The target is a bacterial superoxide dismutase.

Target sequence (residues cited without a prefix): MQILALEKELKAIDARKHAEVLRQEAAAVWTLKKRSVIRDIWFTVRGRHAVVMLECDTEDEAVQHLNSLPLVREGFIAFEVSALRSYDGFDRLIAGEWAPT

Starting antibody Fv (heavy chain H: and light chain L:, each numbered sequentially): VH: EVQLLESGGGLVQPGGSLRLSCAASGFTFSNYEMSWVRQAPGKGLEWVSSIEGFSGSTYYADSVKGRFTISRDNSKNTLYLQMNSLRAEDTAVYYCARANIVKSASLGGMDVWGQGTTVTVSS VL: QAVLTQPASLSASPGASASLTCTLRSGISVGDYLIYWYQQKPGSPPQYLLRYLDDKFKQQGSGVPSRFSGSKDASANAGILLISGLQSEDEADYYCMILHDEDLVFGGGTKLTVL

Predicted structure:
Amino acid sequence: MQILALEKELKAIDARKHAEVLRQEAAAVWTLKKRSVIRDIWFTVRGRHAVVMLECDTEDEAVQHLNSLPLVREGFIAFEVSALRSYDGFDRLIAGEWAPT
Amino acid sequence: EVQLLESGGGLVQPGGSLRLSCAASGFTFSNYEMSWVRQAPGKGLEWVSSIEGFSGSTYYADSVKGRFTISRDNSKNTLYLQMNSLRAEDTAVYYCARANIVKSASLGGMDVWGQGTTVTVSS
Amino acid sequence: QAVLTQPASLSASPGASASLTCTLRSGISVGDYLIYWYQQKPGSPPQYLLRYLDDKFKQQGSGVPSRFSGSKDASANAGILLISGLQSEDEADYYCMILHDEDLVFGGGTKLTVL
């Protein structure tokens, strides 16, 4: 199951003041990528909010992994999560292609 | 029907030890962070300790660090609190609680609580 | 100084509204915090009511009536639990909670009396 997680900022992060927790965050994200729990991670161009694609068996599992992240544990961020399913809109292009009865 | 049932409370002398248990049912226990929260007679709520579901990472309030140990056995769906060097101020009802993870990842919510078990520390 | 301060008691009439405050100490800002609210009736464990960061990031607890709502008063540095259309069963203790410095911190609680 693929799960999309979008960062919500709580407390402001300063790259100098919070350098250690940011290093710990990067290490935690690396560990989750090595385990194939995080498939991809980006920042938005505007606002620099994290966007995370996770691969887990359930949405609840994905949330527990996100809650282990140092920035979540220290109250800097939270995530909105959405389980994803395949885009089915292309079915409209196939419907009626088959020979009519 | 998510259920949490605490046990192991009782009367103990100062300096004594006690082990609390919390039996969980109706949900996938290993997916959830679990917490202990206590309430002294006539007082408010105080967070005691938490343990993560997957990593097993533990967190403690300053008032109990070095004296209490939280643990879990995911194969038995059971949360534990080992309490050592007990003091009179540890007298409270101890609640087991489950993390709230519905629709978002955020730390701190507890959506299901047990009925509590009473610990009395008295000489 | 306590991290969270709640008034010890509040009274309101049936059918009226009650506004329960949870004030953060100086040096921290309510805008930075996700505020959790719990209800506890005598002889019972606490029950989760809701959490509130802002209007776009909030959650109602399962089965919690919509007459319970969260907000914030930035000028007072406080989280707010609003209970509208008060009923006798709303008489209870109410606790706020935040994650502060890696600890879960509860307020002292407010006893709401419905007269």

Every structure, gain, loss and neutral result below was computed rather than measured.

## Trial 1: H:Y59N

With H:Y59N, the modelled interface deteriorated relative to the starting Fv, the first template. In CDR-H2, H:Tyr59 had both lain against Arg73 and hydrogen-bonded to it. The variant had no reliable pose, plausibly because asparagine lacks the ring and reach for that double role.

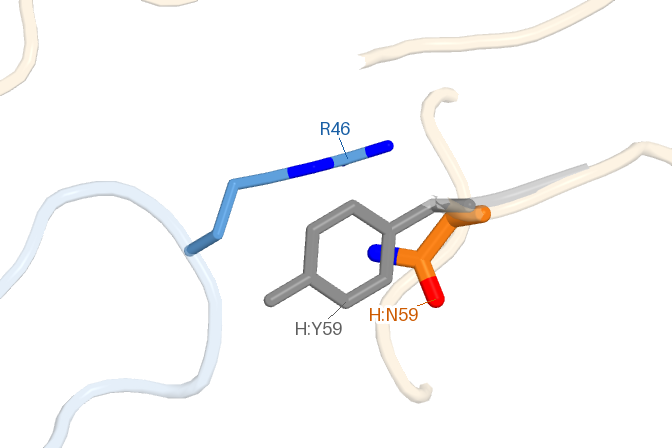
H:Y59N near target Arg46, with the old binder laid onto the new pose, the old side chain gray, the new one orange and the target blue. Each close-up shows one of several predicted models, with close polar atoms joined by dashes; the description keeps to bonds found in a majority of the models.

## Trial 2: L:L99N

The CDR-L3 change L:L99N was expected to hurt this template. L:Leu99 had only grazed Val72, Arg73 and Gly75, and the asparagine variant could not be placed with confidence. Such faint contacts did not explain the loss.

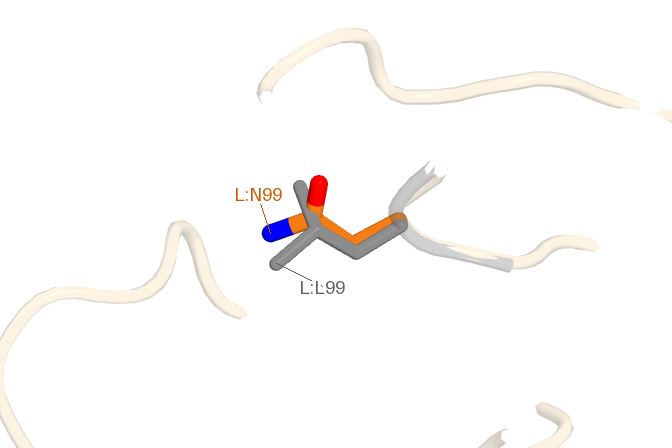
L:L99N, with the old binder laid onto the new pose and no target residue close enough to draw.

## Trial 3: H:E52S

The modelled interface deteriorated with H:E52S. H:Glu52 in CDR-H2 had rested against Ser68 and Arg73, forming a salt bridge with the arginine. Serine is short and uncharged, which probably explains why no dependable pose emerged.

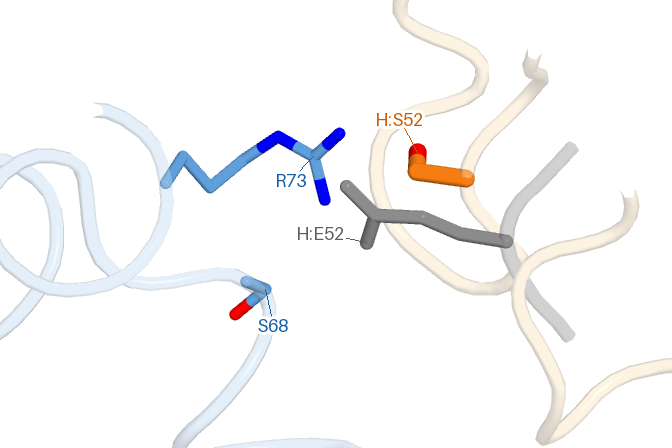
H:E52S with target Ser68 and Arg73.

## Trial 4: H:E33D

H:E33D, in CDR-H1, was expected to hurt. H:Glu33 had made a backbone hydrogen bond to Gln64 and a second salt bridge to Arg73. Aspartate kept the charge but left the pose uncertain, suggesting that the reach of one extra methylene mattered.

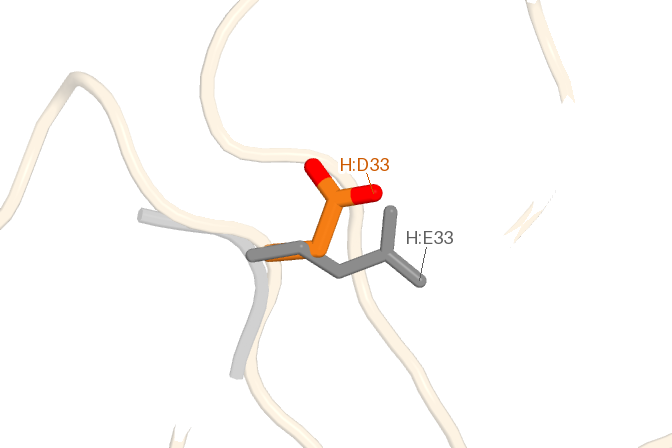
H:E33D, with the old binder overlaid on the new pose and no target residue in range.

## Trial 5: H:Y59D

H:Y59D made the modelled interface deteriorate. An acid might seem a natural partner for Arg73, but no convincing pose replaced the tyrosine's packing and hydrogen bond. As with asparagine, the side chain was probably too small.

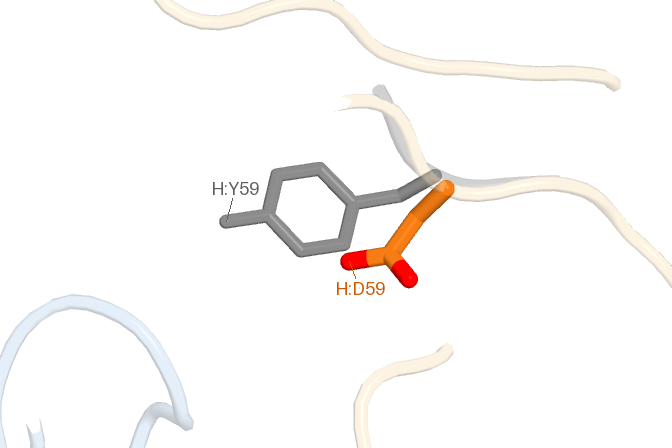
H:Y59D, with the old binder superposed on the new pose and no target residue nearby.

## Trial 6: H:A105G

Removing a CDR-H3 methyl group with H:A105G was expected to hurt. H:Ala105 had nestled against Val63, Leu66 and Phe79, pairing its backbone with that of Phe79. The variant's placement was unresolved; glycine likely gave up hydrophobic contact and loosened the loop.

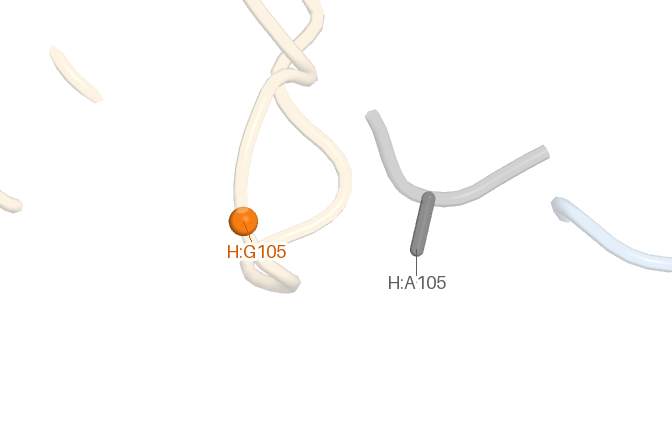
H:A105G, with the old binder laid onto the new pose and no target residue in range.

## Trial 7: H:V102Y

With H:V102Y the modelled interface improved, and this variant became the template. Neither valine nor tyrosine at this CDR-H3 position touched the target consistently, so the contacts did not explain the gain. An effect on loop shape is one possibility.

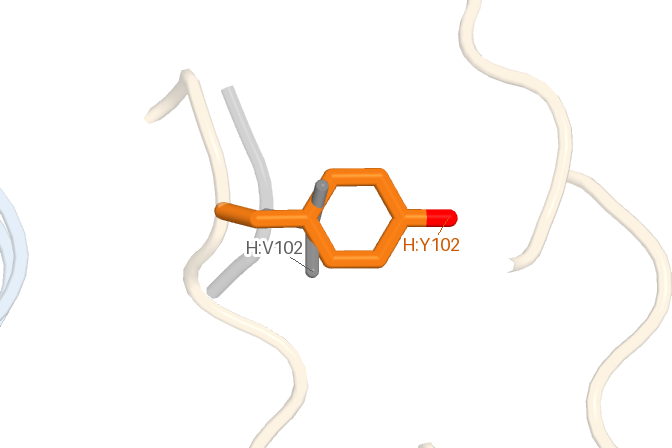
H:V102Y, with no target residue close enough to draw.

## Trial 8: H:F54N

H:F54N was expected to hurt badly. In CDR-H2, H:Phe54 had lain across Glu61, Gln64 and His65 on a target helix. Even polar residues offer surface for a ring to cover, and asparagine, which gave no trustworthy pose, presumably covered too little.

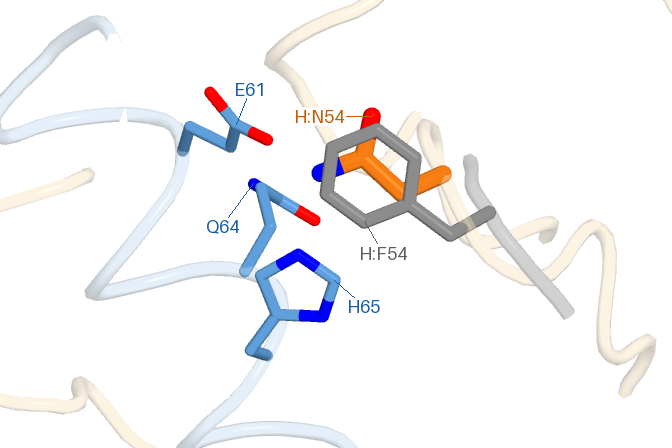
H:F54N with target Glu61, Gln64 and His65.

## Trial 9: H:N31K

The modelled interface deteriorated sharply with H:N31K. In this template, H:Asn31 of CDR-H1 only brushed Thr58, Glu61 and Gln64. Lysine might have paired with Glu61, yet the pose became uncertain. Those light contacts did not account for so large a loss.

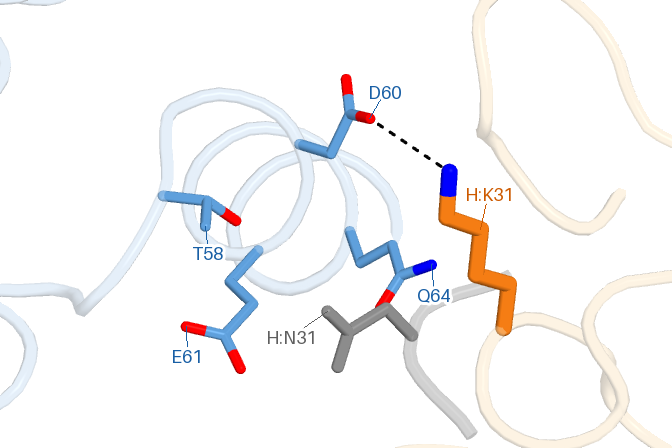
H:N31K with target Thr58, Asp60, Glu61 and Gln64.

## Trial 10: L:L99N

On the template carrying H:Tyr102, L:L99N was expected to help, and it was kept. Where leucine had skimmed Val72, Arg73 and Gly75, the asparagine amide hydrogen-bonded to the Arg73 backbone. Only H:V102Y distinguished this variant from that of trial 2, so the benefit apparently depended on that background, perhaps through a better-settled pose.

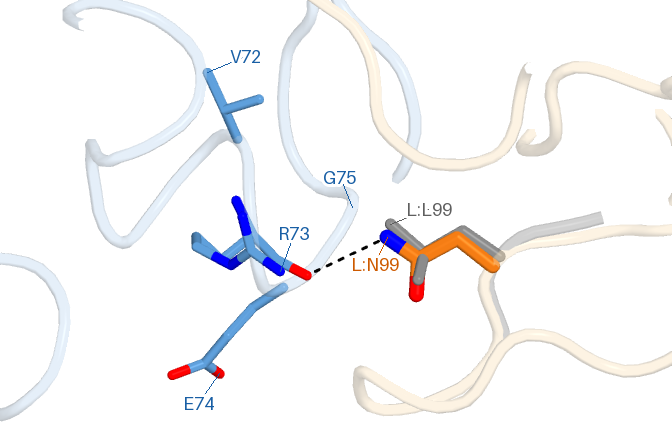
L:L99N with target Val72, Arg73, Glu74 and Gly75.

## Trial 11: H:E52L

H:E52L caused the modelled interface to deteriorate severely. Leucine offered bulk for the contacts with Ser68 and Arg73 but no charge for the salt bridge, and no reliable pose was found. Together with the serine result, this pointed to a need for the carboxylate.

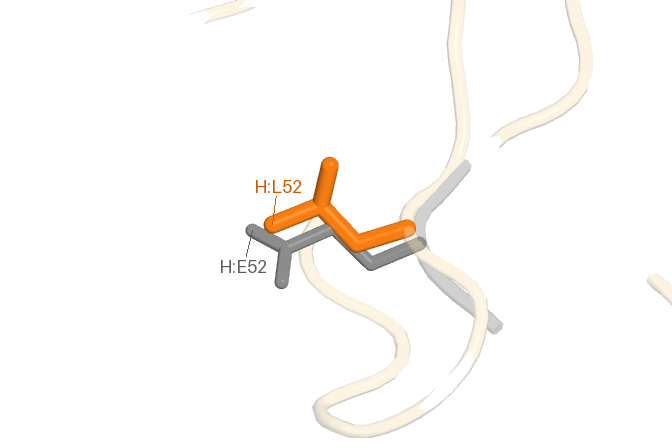
H:E52L, with the old binder overlaid on the new pose and no target residue nearby.

## Trial 12: H:A99V

The modelled interface improved greatly with H:A99V, which joined the template. H:Ala99 in CDR-H3 had made no consistent target contact, whereas valine formed a backbone hydrogen bond to Gln64. H:Tyr32 also gained packing against Asp60 and Gln64, and H:Asn100 a hydrogen bond to Asp60, while H:Ile101 lost its packing against Asp60 and Val63. The branched side chain therefore seemed to act indirectly, by reseating the loops against the helix.

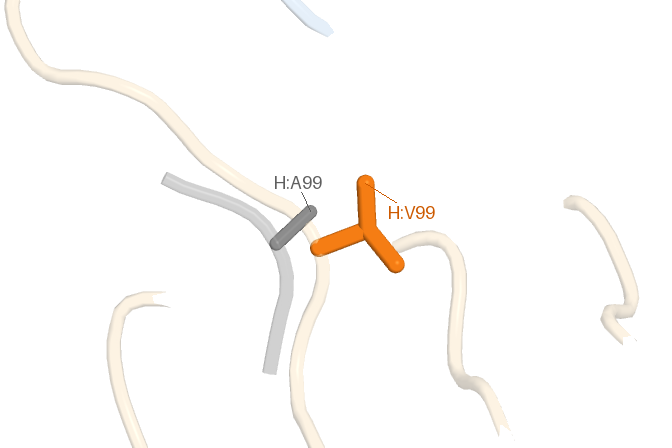
H:A99V, with no target residue close enough to draw.

## Trial 13: L:N99L

The reversion L:N99L was expected to hurt substantially, so asparagine stayed. Leucine's side chain could not supply the hydrogen bond to the Arg73 backbone, and the pose became doubtful. That bond appeared to matter even with H:Val99 present.

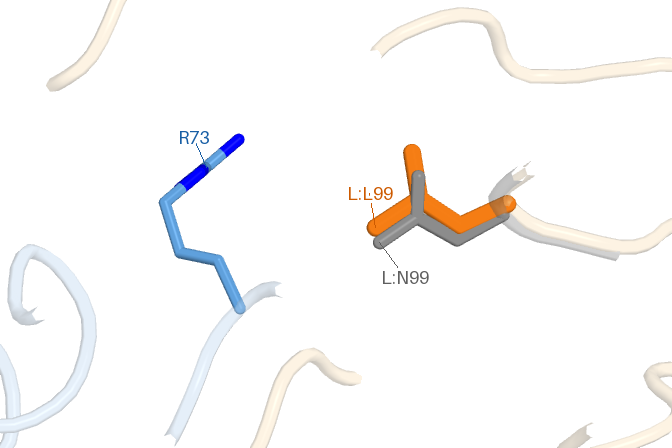
L:N99L with target Arg73, the old binder laid onto the new pose.

## Trial 14: H:F54Q

With H:F54Q, the modelled interface deteriorated markedly. Glutamine is longer than the asparagine tried earlier, but it too gave no dependable pose. Both results suggested that an amide cannot replace the broad ring lying over Glu61, Gln64 and His65.

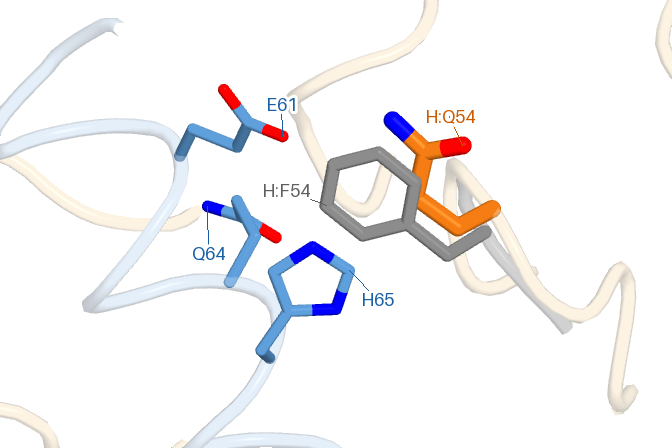
H:F54Q with target Glu61, Gln64 and His65.

## Trial 15: L:K56A

L:K56A left the modelled interface essentially unchanged and was not carried forward. Lysine and alanine at this CDR-L2 position both made only glancing contact with Glu80. The lysine had formed no salt bridge, so there was probably little to lose.

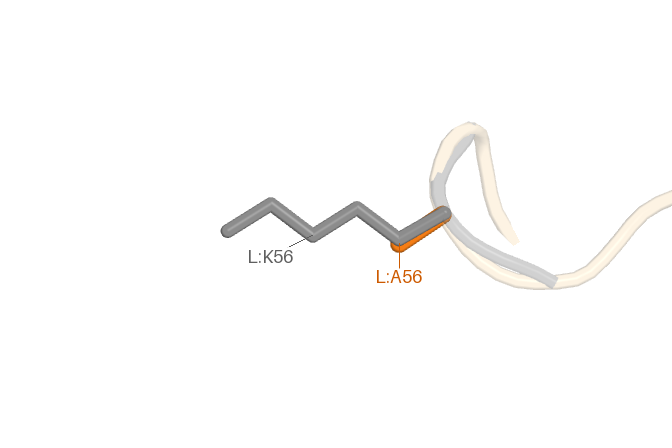
L:K56A, with no target residue close enough to draw.

## Trial 16: H:E33D

Repeated on the current template, H:E33D was expected to hurt severely. H:Glu33 had still held its backbone hydrogen bond to Gln64 and its salt bridge with Arg73, and aspartate again left the placement unresolved. Length seemed to matter in both backgrounds.

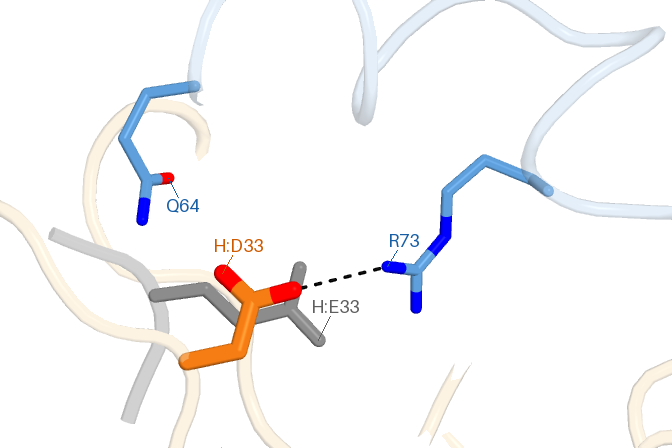
H:E33D with target Gln64 and Arg73.

The best design combined H:A99V/H:V102Y/L:L99N, and its modelled interface was confidently placed and greatly improved over the start.

Final sequence: VH: EVQLLESGGGLVQPGGSLRLSCAASGFTFSNYEMSWVRQAPGKGLEWVSSIEGFSGSTYYADSVKGRFTISRDNSKNTLYLQMNSLRAEDTAVYYCARVNIYKSASLGGMDVWGQGTTVTVSS VL: QAVLTQPASLSASPGASASLTCTLRSGISVGDYLIYWYQQKPGSPPQYLLRYLDDKFKQQGSGVPSRFSGSKDASANAGILLISGLQSEDEADYYCMINHDEDLVFGGGTKLTVL

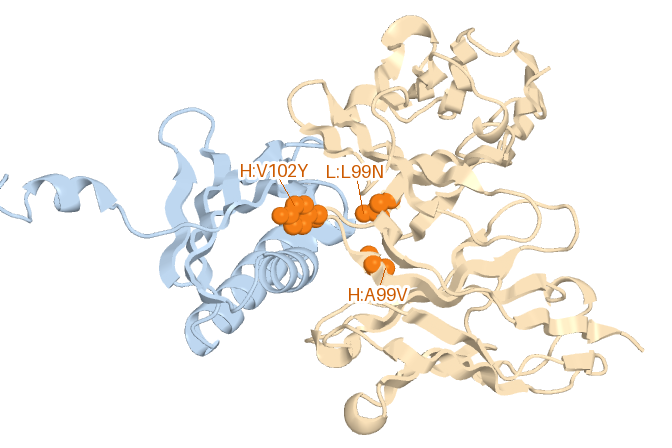
The whole final complex, with the target pale blue, the binder pale orange and the side chains that differ from the start as orange spheres.

Against this target, the predictions favored surrounding Arg73 with glutamates at H:33 and H:52, a tyrosine at H:59 and, once H:Tyr102 was present, an asparagine at L:99 to bond its backbone. Along the helix bearing Gln64, they favored an aromatic ring at H:54, a small hydrophobic side chain at H:105 and valine at H:99, with H:Tyr32 and H:Asn100 hydrogen-bonding to Asp60. Tyrosine was preferred over valine at H:102 despite making no steady contact.

The final model also had salt bridges from H:Lys103 to Glu59 and from L:Asp54 to Lys8, and L:Phe57 lay against the target's strands, though no trial tested these positions. The predictions argued against shortening or neutralizing the two glutamates, trading the contacting rings for smaller polar groups, and placing glycine at H:105 or lysine at H:31.